# Mutational analysis of a minibinder against a bacterial HEAT repeat protein

The target is a HEAT repeat domain-containing protein from a Calditrichota bacterium, or possibly one domain of it. Its binding site spans several helices and their connecting loops, mixing acidic, basic and aromatic side chains.

Target sequence: MKIFSDDSAKAKIEDIHINVETLVLDLSSEDSDIREKARHTLSRMGKGAIPELRNYIHSEHHIQRWEVAKTLGEIGSPAVIPLLMEILEDPFSSIRWLAAEGLVRVGTPAIRPILEALIENPDSVLLRNGAHHVFKELVKNEQAARLQPLLTALDAPGPAAQVPVLADTLLRTVYAG

Starting sequence of the 63-residue minibinder: MKRELTPKQEARRKLRKEMIKEFLEGKKGGFPDVTDESIESVPTDEELDNMTEEEFKEWMRKD

Structure prediction before any mutation:
């Protein structure tokens, strides 16, 4: 019997692809053990799971969206930031909470994308609420102390104009590319 | 004599517990979007036990 490494590798790749699709579908299962097992497996795959998870961030099934957000947060790579930023505007508050917590877990790499989003979407209440939580958690360490003026503006019932102005200042000074 | 939960009823009750936990964690974290109404919107164990398959699928697709 000849060993065909190309055929073996091809079969392995197809099996991995099928497993990812099946795992993401399992995130909609009624069974918590099935969902948890799928989530942990997807999380261990890391960045490799992100393309398939992206296909379900707007799923009509709110439990699947909830598990997708949770999985992205568990991956914790900066690569999940664009998706978690989209999920910050999910219609379901528990899902928005998971996205904000996922961005906290990513940490300081999330700061610039959030500042940019506050400038680009100054009227989004959901984005402001997510940013408020993330920055509040990150300010707790010394690395993010420079966010305090923006966090104070996010706390206050005040003109929306202050938030994007402060975000722009921080982006151009403290968090310059 | 207690009735045993079916595996499906157990699964639904576990899901409810997970949802309540996440709402409580959001509330403890001061997340503005999570309120007492968010928590109160979750069906009770009894309501979940009594949902038909179609009702449960619809609930999982909503809100």
């Amino acid at each position: 019997m000849k060993i065909f490494s190309d055929d073996s590798a091809k079969a392995k790749i197809e099996d991995i692809h099928i497993n990812v699709e099946t795992l993401v579908l399992d995130l909609s299962s009624e069974d918590s053990d099935i969902r948890e097992k799928a989530r942990h497996t997807l999380s261990r795959m890391g960045k490799g799971a992100i393309p398939e998870l992206r296909n379900y961030i707007h799923s009509e099934h709110h439990i699947q969206r909830w598990e997708v957000a949770k999985t992205l947060g568990e991956i914790g790579s900066p690569a999940v930031i664009p998706l978690l930023m989209e999920i910050l505007e999910d219609p379901f508050s528990s899902i928005r909470w998971l996205a904000a917590e996922g961005l906290v877990r990513v940490g300081t790499p999330a700061i610039r994308p959030i500042l940019e989003a506050l400038i680009e979407n100054p009227d989004s209440v959901l984005l402001r609420n997510g940013a408020h939580h993330v920055f509040k958690e990150l300010v707790k360490n010394e690395q993010a102390a420079r966010l305090q003026p923006l966090l104070t503006a996010l706390d206050a019932p005040g003109p929306a104009a202050q938030v994007p102005v402060l975000a722009d200042t921080l982006l151009r000074t403290v968090y310059a590319g | 004599m207690k009735r045993e939960l079916t595996p499906k009823q157990e699964a639904r009750r576990k899901l409810r517990k997970e949802m309540i936990k996440e709402f409580l964690e959001g509330k403890k974290g001061g997340f503005p979007d999570v309120t007492d109404e968010s928590i109160e919107s979750v069906p009770t164990d009894e309501e979940l036990d009594n949902m038909t398959e179609e009702e449960f699928k619809e609930w999982m697709r909503k809100d």

The binder meets this site mainly through helix 1, the following loop and helix 4. Each mutant is compared with the parent sequence, meaning the best design at that point, and mutations always refer to the binder. All structures and binding effects described here are computed, not measured in a laboratory.

## 1. E53→Q

With E53→Q, predicted binding comes out weaker than for the parent sequence. In helix 4, E53 lies near the like-charged target residue E30. Glutamine should relieve that repulsion, yet the mutant has no reliable pose, and the contacts do not explain why.

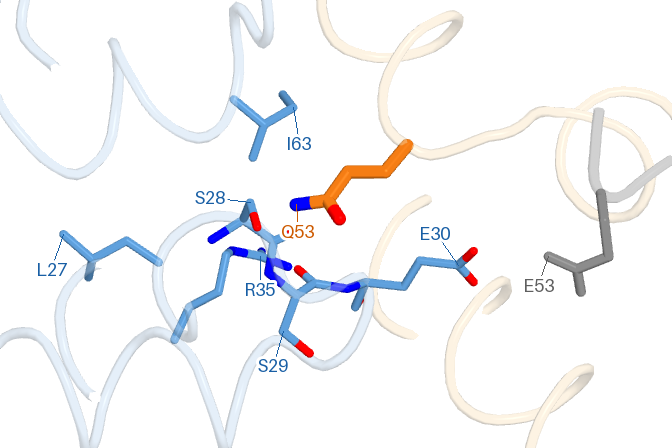
E53→Q overlaid on the parent pose near target E30 and R35, with the old side chain gray, the new one orange and target residues blue. Throughout, dashed lines are the polar contacts of just the one model drawn; a bond that most other predictions lack is treated as absent in the text.

## 2. F56→Y and D63→E

Against the parent sequence, F56→Y with D63→E is predicted to lose on binding. F56 in helix 4 rests against target E30, and the terminal D63 against target F92. Adding a hydroxyl and a methylene is conservative chemistry, but the complex becomes uncertain, and neither mutation can be singled out.

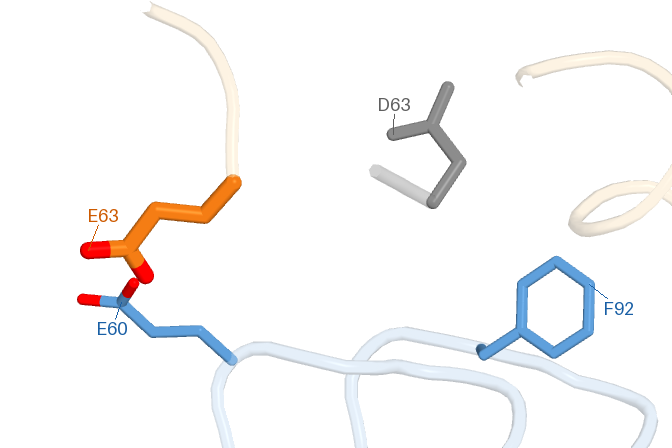
D63→E overlaid on the parent pose, with target E60 and F92.

## 3. E25→Y and D33→E

Predicted binding by the E25→Y, D33→E mutant trails that of the parent sequence. E25 in helix 1 lies against target W97, while the binder's loop residue D33 forms a salt bridge to target R96 and a hydrogen bond to target N129. No dependable pose emerges. A longer acid may misalign these bonds, although the tyrosine could equally be responsible.

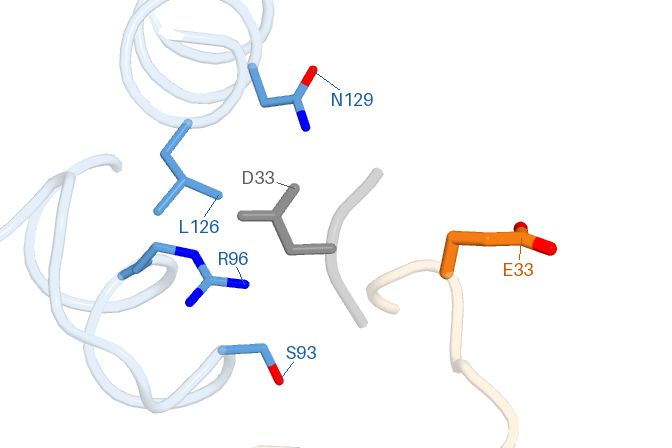
D33→E overlaid on the parent pose, with target R96 and N129.

## 4. L15→V

With L15→V, computed binding is weaker than for the parent sequence. L15 projects from helix 1 onto target I63 and W66, whereas the mutant cannot be placed with confidence. Valine is shorter and less favorable in a helix, so it may fill this hydrophobic patch poorly.

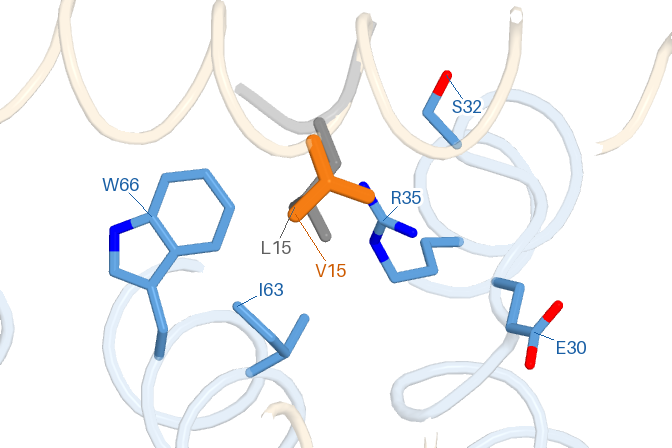
L15→V beside target R35, I63 and W66.

## 5. V34→Y and F56→K

Against the parent sequence, V34→Y with F56→K is expected to lose on binding. The binder's loop residue V34 contacts target S93, and its F56 contacts target E30. Lysine could in principle pair with that glutamate, but no convincing complex results. Either the added bulk at 34 or the lost ring at 56 could be the cause.

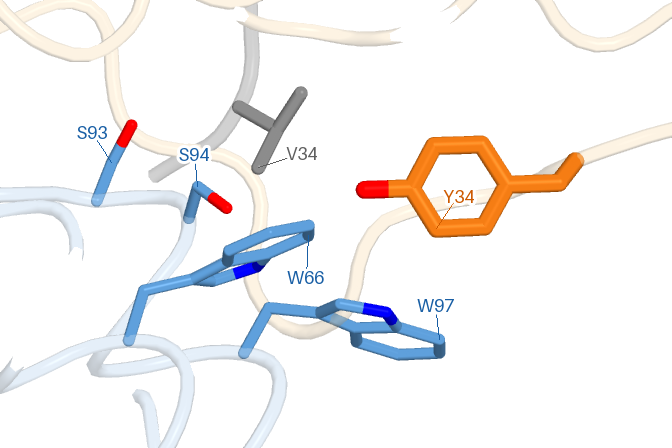
V34→Y overlaid on the parent pose, with target S93, S94 and W97.

## 6. G26→L

Modelled binding by the G26→L mutant falls below that of the parent sequence. G26 in helix 1 only grazes target W97, and with leucine the pose becomes uncertain. There may be too little room here for a large side chain. The starting design remains the parent.

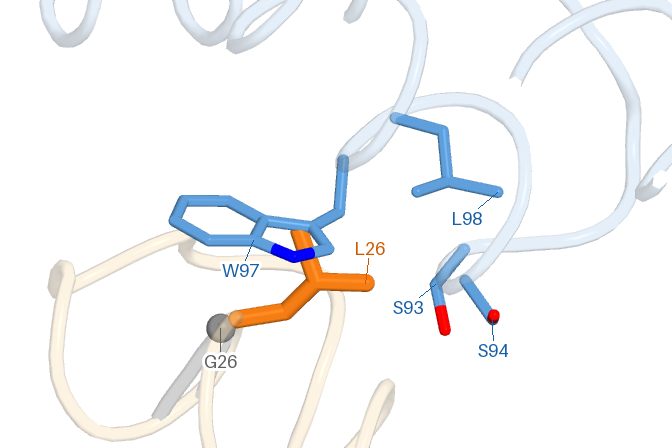
G26→L overlaid on the parent pose, with target S94, W97 and L98.

## 7. A11→K and S38→D

With A11→K and S38→D, predicted binding comes out far stronger than for the parent sequence. Both original residues make only marginal contact. In helix 1, K11 now lies against target D31 and forms a salt bridge with it, while D38 in helix 2 hydrogen-bonds to target S93. Binder E22 also gains packing against target W97 and L98 and a hydrogen bond to W97.

Lysine complements this acidic stretch of the target, and aspartate is a good acceptor for a serine hydroxyl, though their contributions cannot be separated. Both mutations are carried forward.

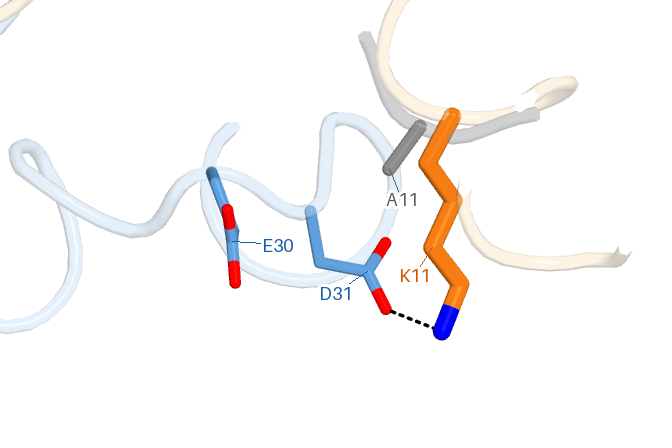
A11→K beside target E30 and D31.

## 8. G29→S and P32→K

Against the parent sequence, G29→S with P32→K is predicted to win on binding. At the end of helix 1, the parent's G29 only brushes the target, whereas the new serine rests on target W97 and makes a backbone hydrogen bond to target K136. In the loop, K32 retains proline's contact with target N129, reaches target H132 and hydrogen-bonds to the backbone of target L154.

This wider coverage plausibly outweighs the loss of packing between binder E22 and target W97. The pair enters the parent sequence.

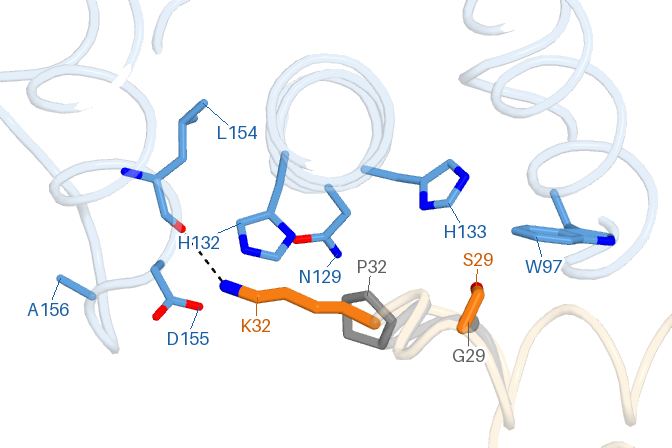
G29→S and P32→K, with target W97, N129, H132 and L154.

## 9. E18→A

Computed binding by the E18→A mutant surpasses that of the parent sequence. E18 in helix 1 forms a salt bridge with target R35 but also sits near the acidic target E67. Alanine gives up both interactions and only skims target W66. Meanwhile, binder K11 gains a salt bridge to target D33, and binder M19 meets target I63. A small, neutral residue may let the helix settle better, and the mutation is kept.

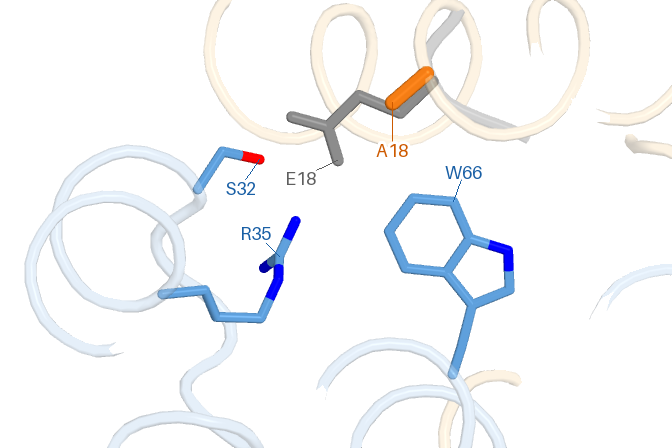
E18→A beside target S32, R35 and W66.

## 10. G30→Y and D38→S

With G30→Y and D38→S, predicted binding comes out far weaker than for the parent sequence. The binder's loop residue G30 has only slight contact with target K136, and its D38 hydrogen-bonds to target S93. The mutant lacks a reliable pose. Tyrosine may restrict a loop that needs glycine's flexibility, while the return to serine may forfeit the hydrogen bond.

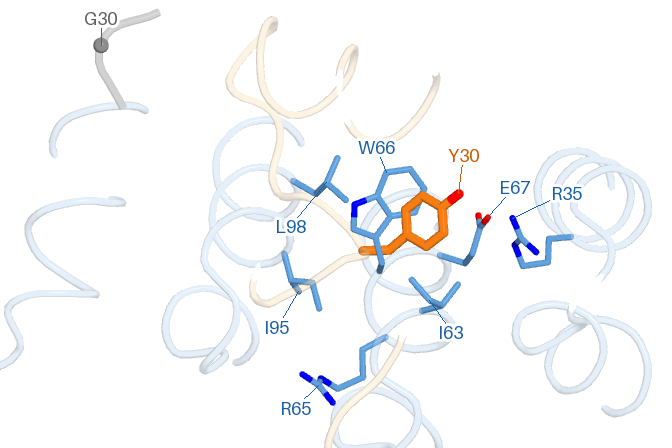
G30→Y overlaid on the parent pose, with target I63, W66 and L98.

## 11. K14→R and F23→L

Against the parent sequence, K14→R with F23→L is expected to win on binding. Both lie in helix 1. R14 preserves lysine's contact with target S32 and its salt bridges to target D33 and E36, and adds packing against E36. L23 touches target S94 just as phenylalanine does. Arginine's broad guanidinium group may suit the acidic patch, but its effect is not isolated. Both mutations join the parent sequence.

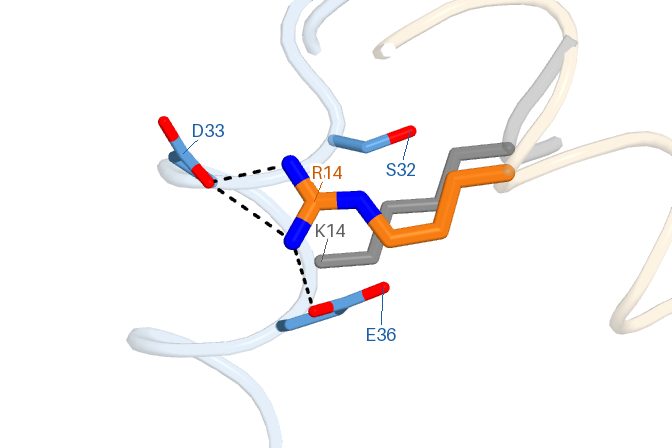
K14→R beside target S32, D33 and E36.

## 12. D33→H and K62→L

Predicted binding by the D33→H, K62→L mutant falls far behind that of the parent sequence. Binder D33 engages target R96 and N129, and K62, near the binder's C terminus, makes a backbone hydrogen bond to target H62. The new pose is uncertain. Histidine cannot supply the negative charge that pairs with R96, a plausible cause, although K62→L may contribute.

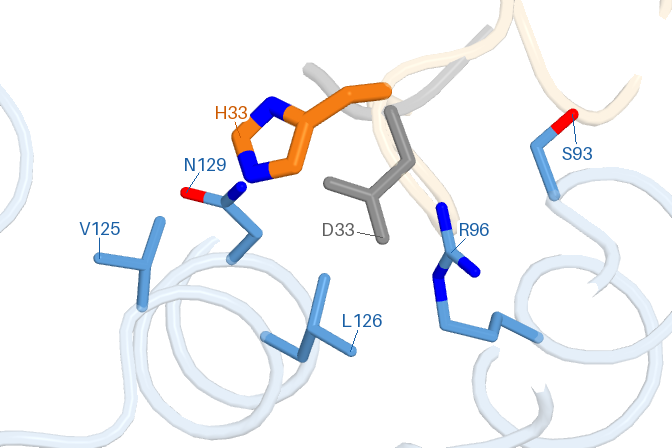
D33→H overlaid on the parent pose, with target R96, L126 and N129.

## 13. K32→R and D63→E

With K32→R and D63→E, modelled binding is much weaker than for the parent sequence. Binder K32 contacts target N129, H132 and the L154 backbone, while binder D63 now only skirts target H62 and F92. Both mutations conserve charge, yet no trustworthy pose remains. Arginine may fit lysine's place poorly, but D63→E also appears in the weaker mutant 2, so the cause is unresolved.

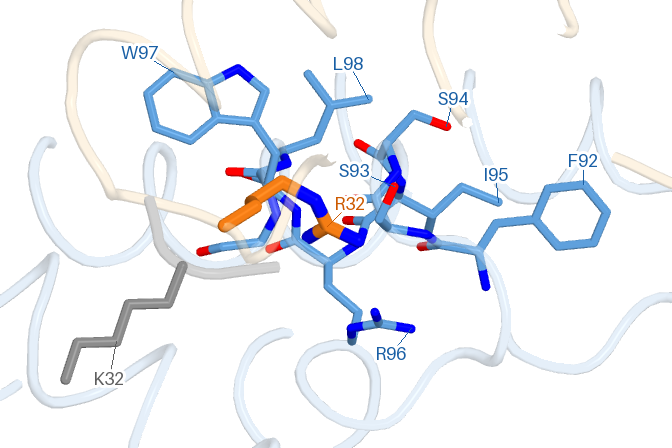
K32→R overlaid on the parent pose, with target F92, R96 and W97.

## 14. E25→N and F56→H

Against the parent sequence, E25→N with F56→H is predicted to lose heavily on binding. Binder E25 lies along target W97, and binder F56 against target E30. The mutant has no well-defined placement. Each replacement offers less nonpolar surface for packing, although neither is tested alone.

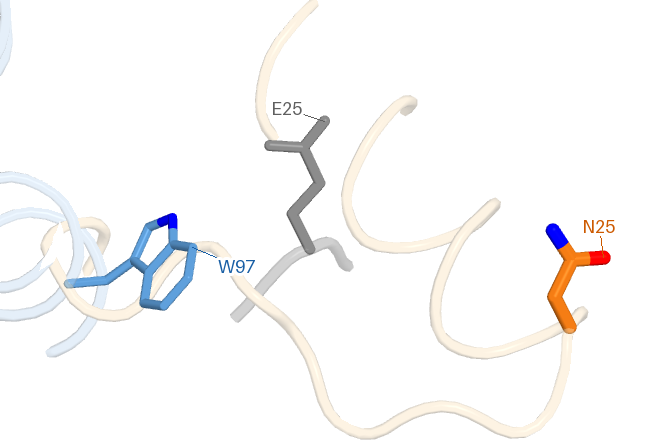
E25→N overlaid on the parent pose, with target W97.

## 15. M19→Q and M60→E

Computed binding by the M19→Q, M60→E mutant lags far behind that of the parent sequence. M19 in helix 1 covers target I63 and W66, which glutamine scarcely reaches. In helix 4, the new glutamate keeps M60's backbone bonds to target H62 and its packing on target I63, but loses the backbone bond to I63 and contact with target E30 and H61. Binder R14, V34 and R61 also lose packing. Polar side chains appear to be poor substitutes in this partly hydrophobic region.

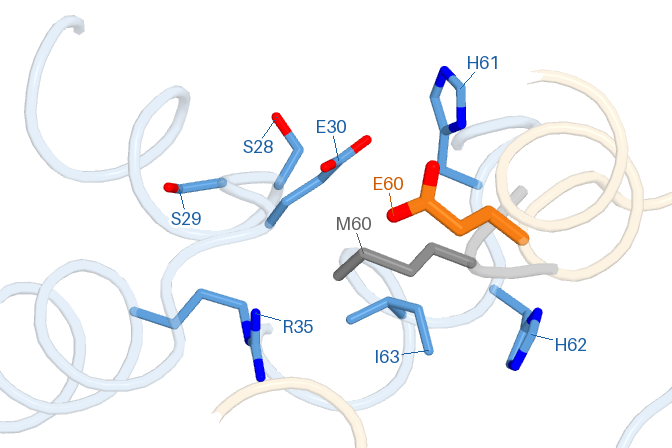
M60→E beside target E30, H61, H62 and I63.

## 16. M60→P

With M60→P, predicted binding comes out far weaker than for the parent sequence. Methionine's packing and backbone bonds around target H62 and I63 disappear, leaving proline without a persistent contact. Proline lacks an amide hydrogen and distorts helices, which probably disrupts this pairing. New contacts elsewhere, including a salt bridge from binder R12 to target E30, do not compensate, and binder K11 loses its bridge to target D33.

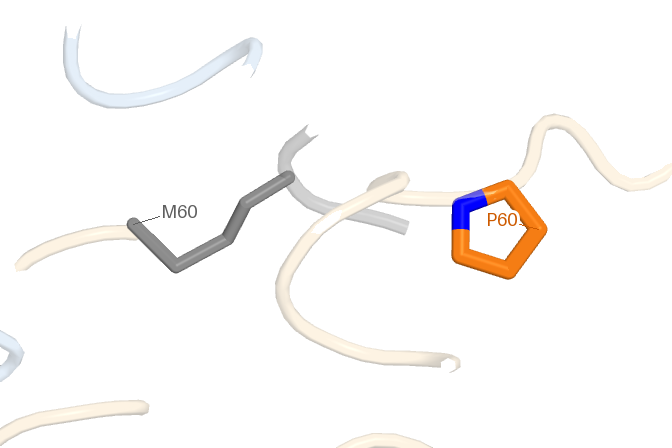
M60→P with the parent binder overlaid on the new pose, where no target residue is near enough to be drawn.

## 17. E53→M

Against the parent sequence, E53→M is expected to lose by a wide margin on binding. Like glutamine, methionine removes the like-charge pairing with target E30 yet leaves the pose uncertain. Binder E53 may help stabilize helix 4, but the interface contacts offer no explanation.

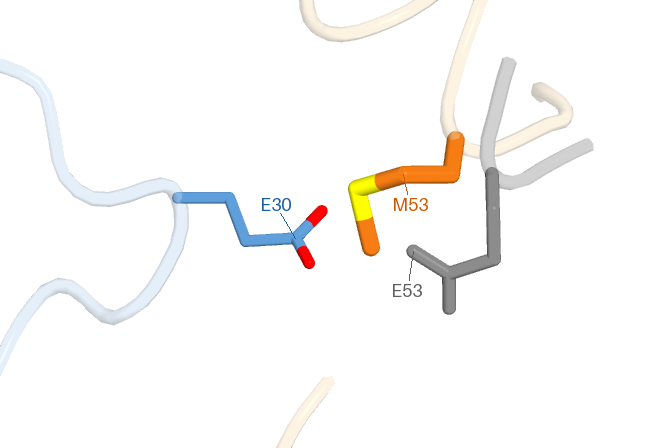
E53→M overlaid on the parent pose, with target E30.

## 18. A18→F

Modelled binding by the A18→F mutant is far below that of the parent sequence. Despite its size, phenylalanine makes only the same glancing contact with target W66 as alanine. Binder K11 loses its bonds to target S32 and D33, and binder R14 no longer rests on target E36. The ring probably displaces helix 1, consistent with alanine also outperforming glutamate here.

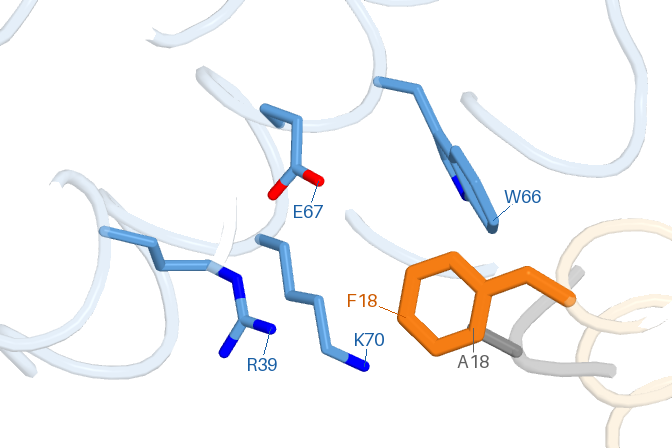
A18→F beside target W66, E67 and K70.

## 19. L15→F

With L15→F, predicted binding comes out much weaker than for the parent sequence. Phenylalanine retains leucine's contacts with target R35 and I63 and adds target W66. However, binder R14 loses packing against target S32 and E36, and binder M19 against target I63. Together with the valine result, this suggests a space best matched by leucine.

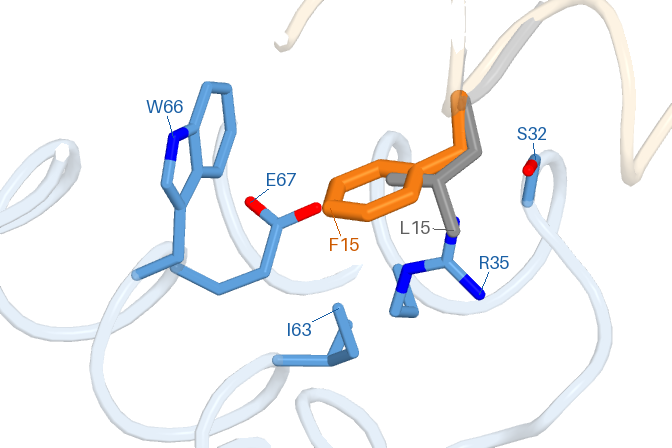
L15→F beside target R35, I63 and W66.

## The final design and the preferences of the target

The best design overall is mutant 11, which carries A11→K, K14→R, E18→A, F23→L, G29→S, P32→K and S38→D. Its modelled interface is confident, and its predicted binding is far stronger than that of the starting design.

Final sequence: MKRELTPKQEKRRRLRKAMIKELLEGKKSGFKDVTDEDIESVPTDEELDNMTEEEFKEWMRKD

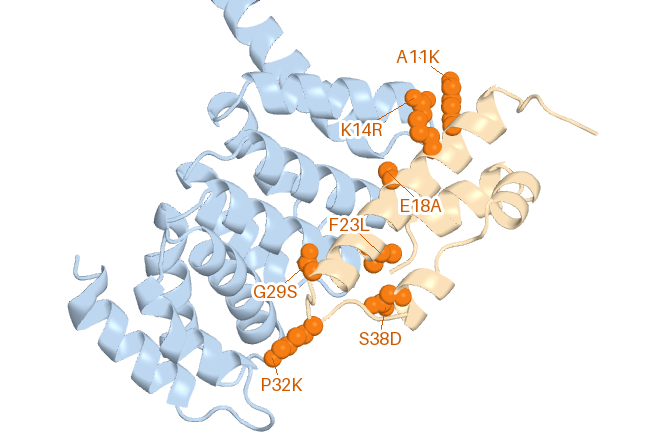
The final complex, with the target pale blue, the binder pale orange and side chains that differ from the start as orange spheres.

Along helix 1, the predictions favor basic residues at binder positions 11 and 14, facing target D31, D33 and E36. They favor leucine at 15 and methionine at 19 over the patch around target I63 and W66, with little bulk at 18 and 26. Binder E22 pairs with target K70 and joins E25, S29 and F31 around target W97.

Beyond that helix, the favored design uses lysine at 32 to reach the target L154 backbone, aspartate at 33 for target R96 and N129, and aspartate at 38 for target S93. In helix 4, it retains F56 against target E30, and M60, whose backbone pairs with target H62 and I63. Many of these preferences rest on paired mutations or untested contacts and remain tentative.

The predictions disfavor aromatic rings at binder positions 15 and 18, valine at 15, leucine at 26, proline at 60, and neutral replacements for E53, despite its apparent repulsion. A new local contact is of little value when it costs neighboring residues theirs.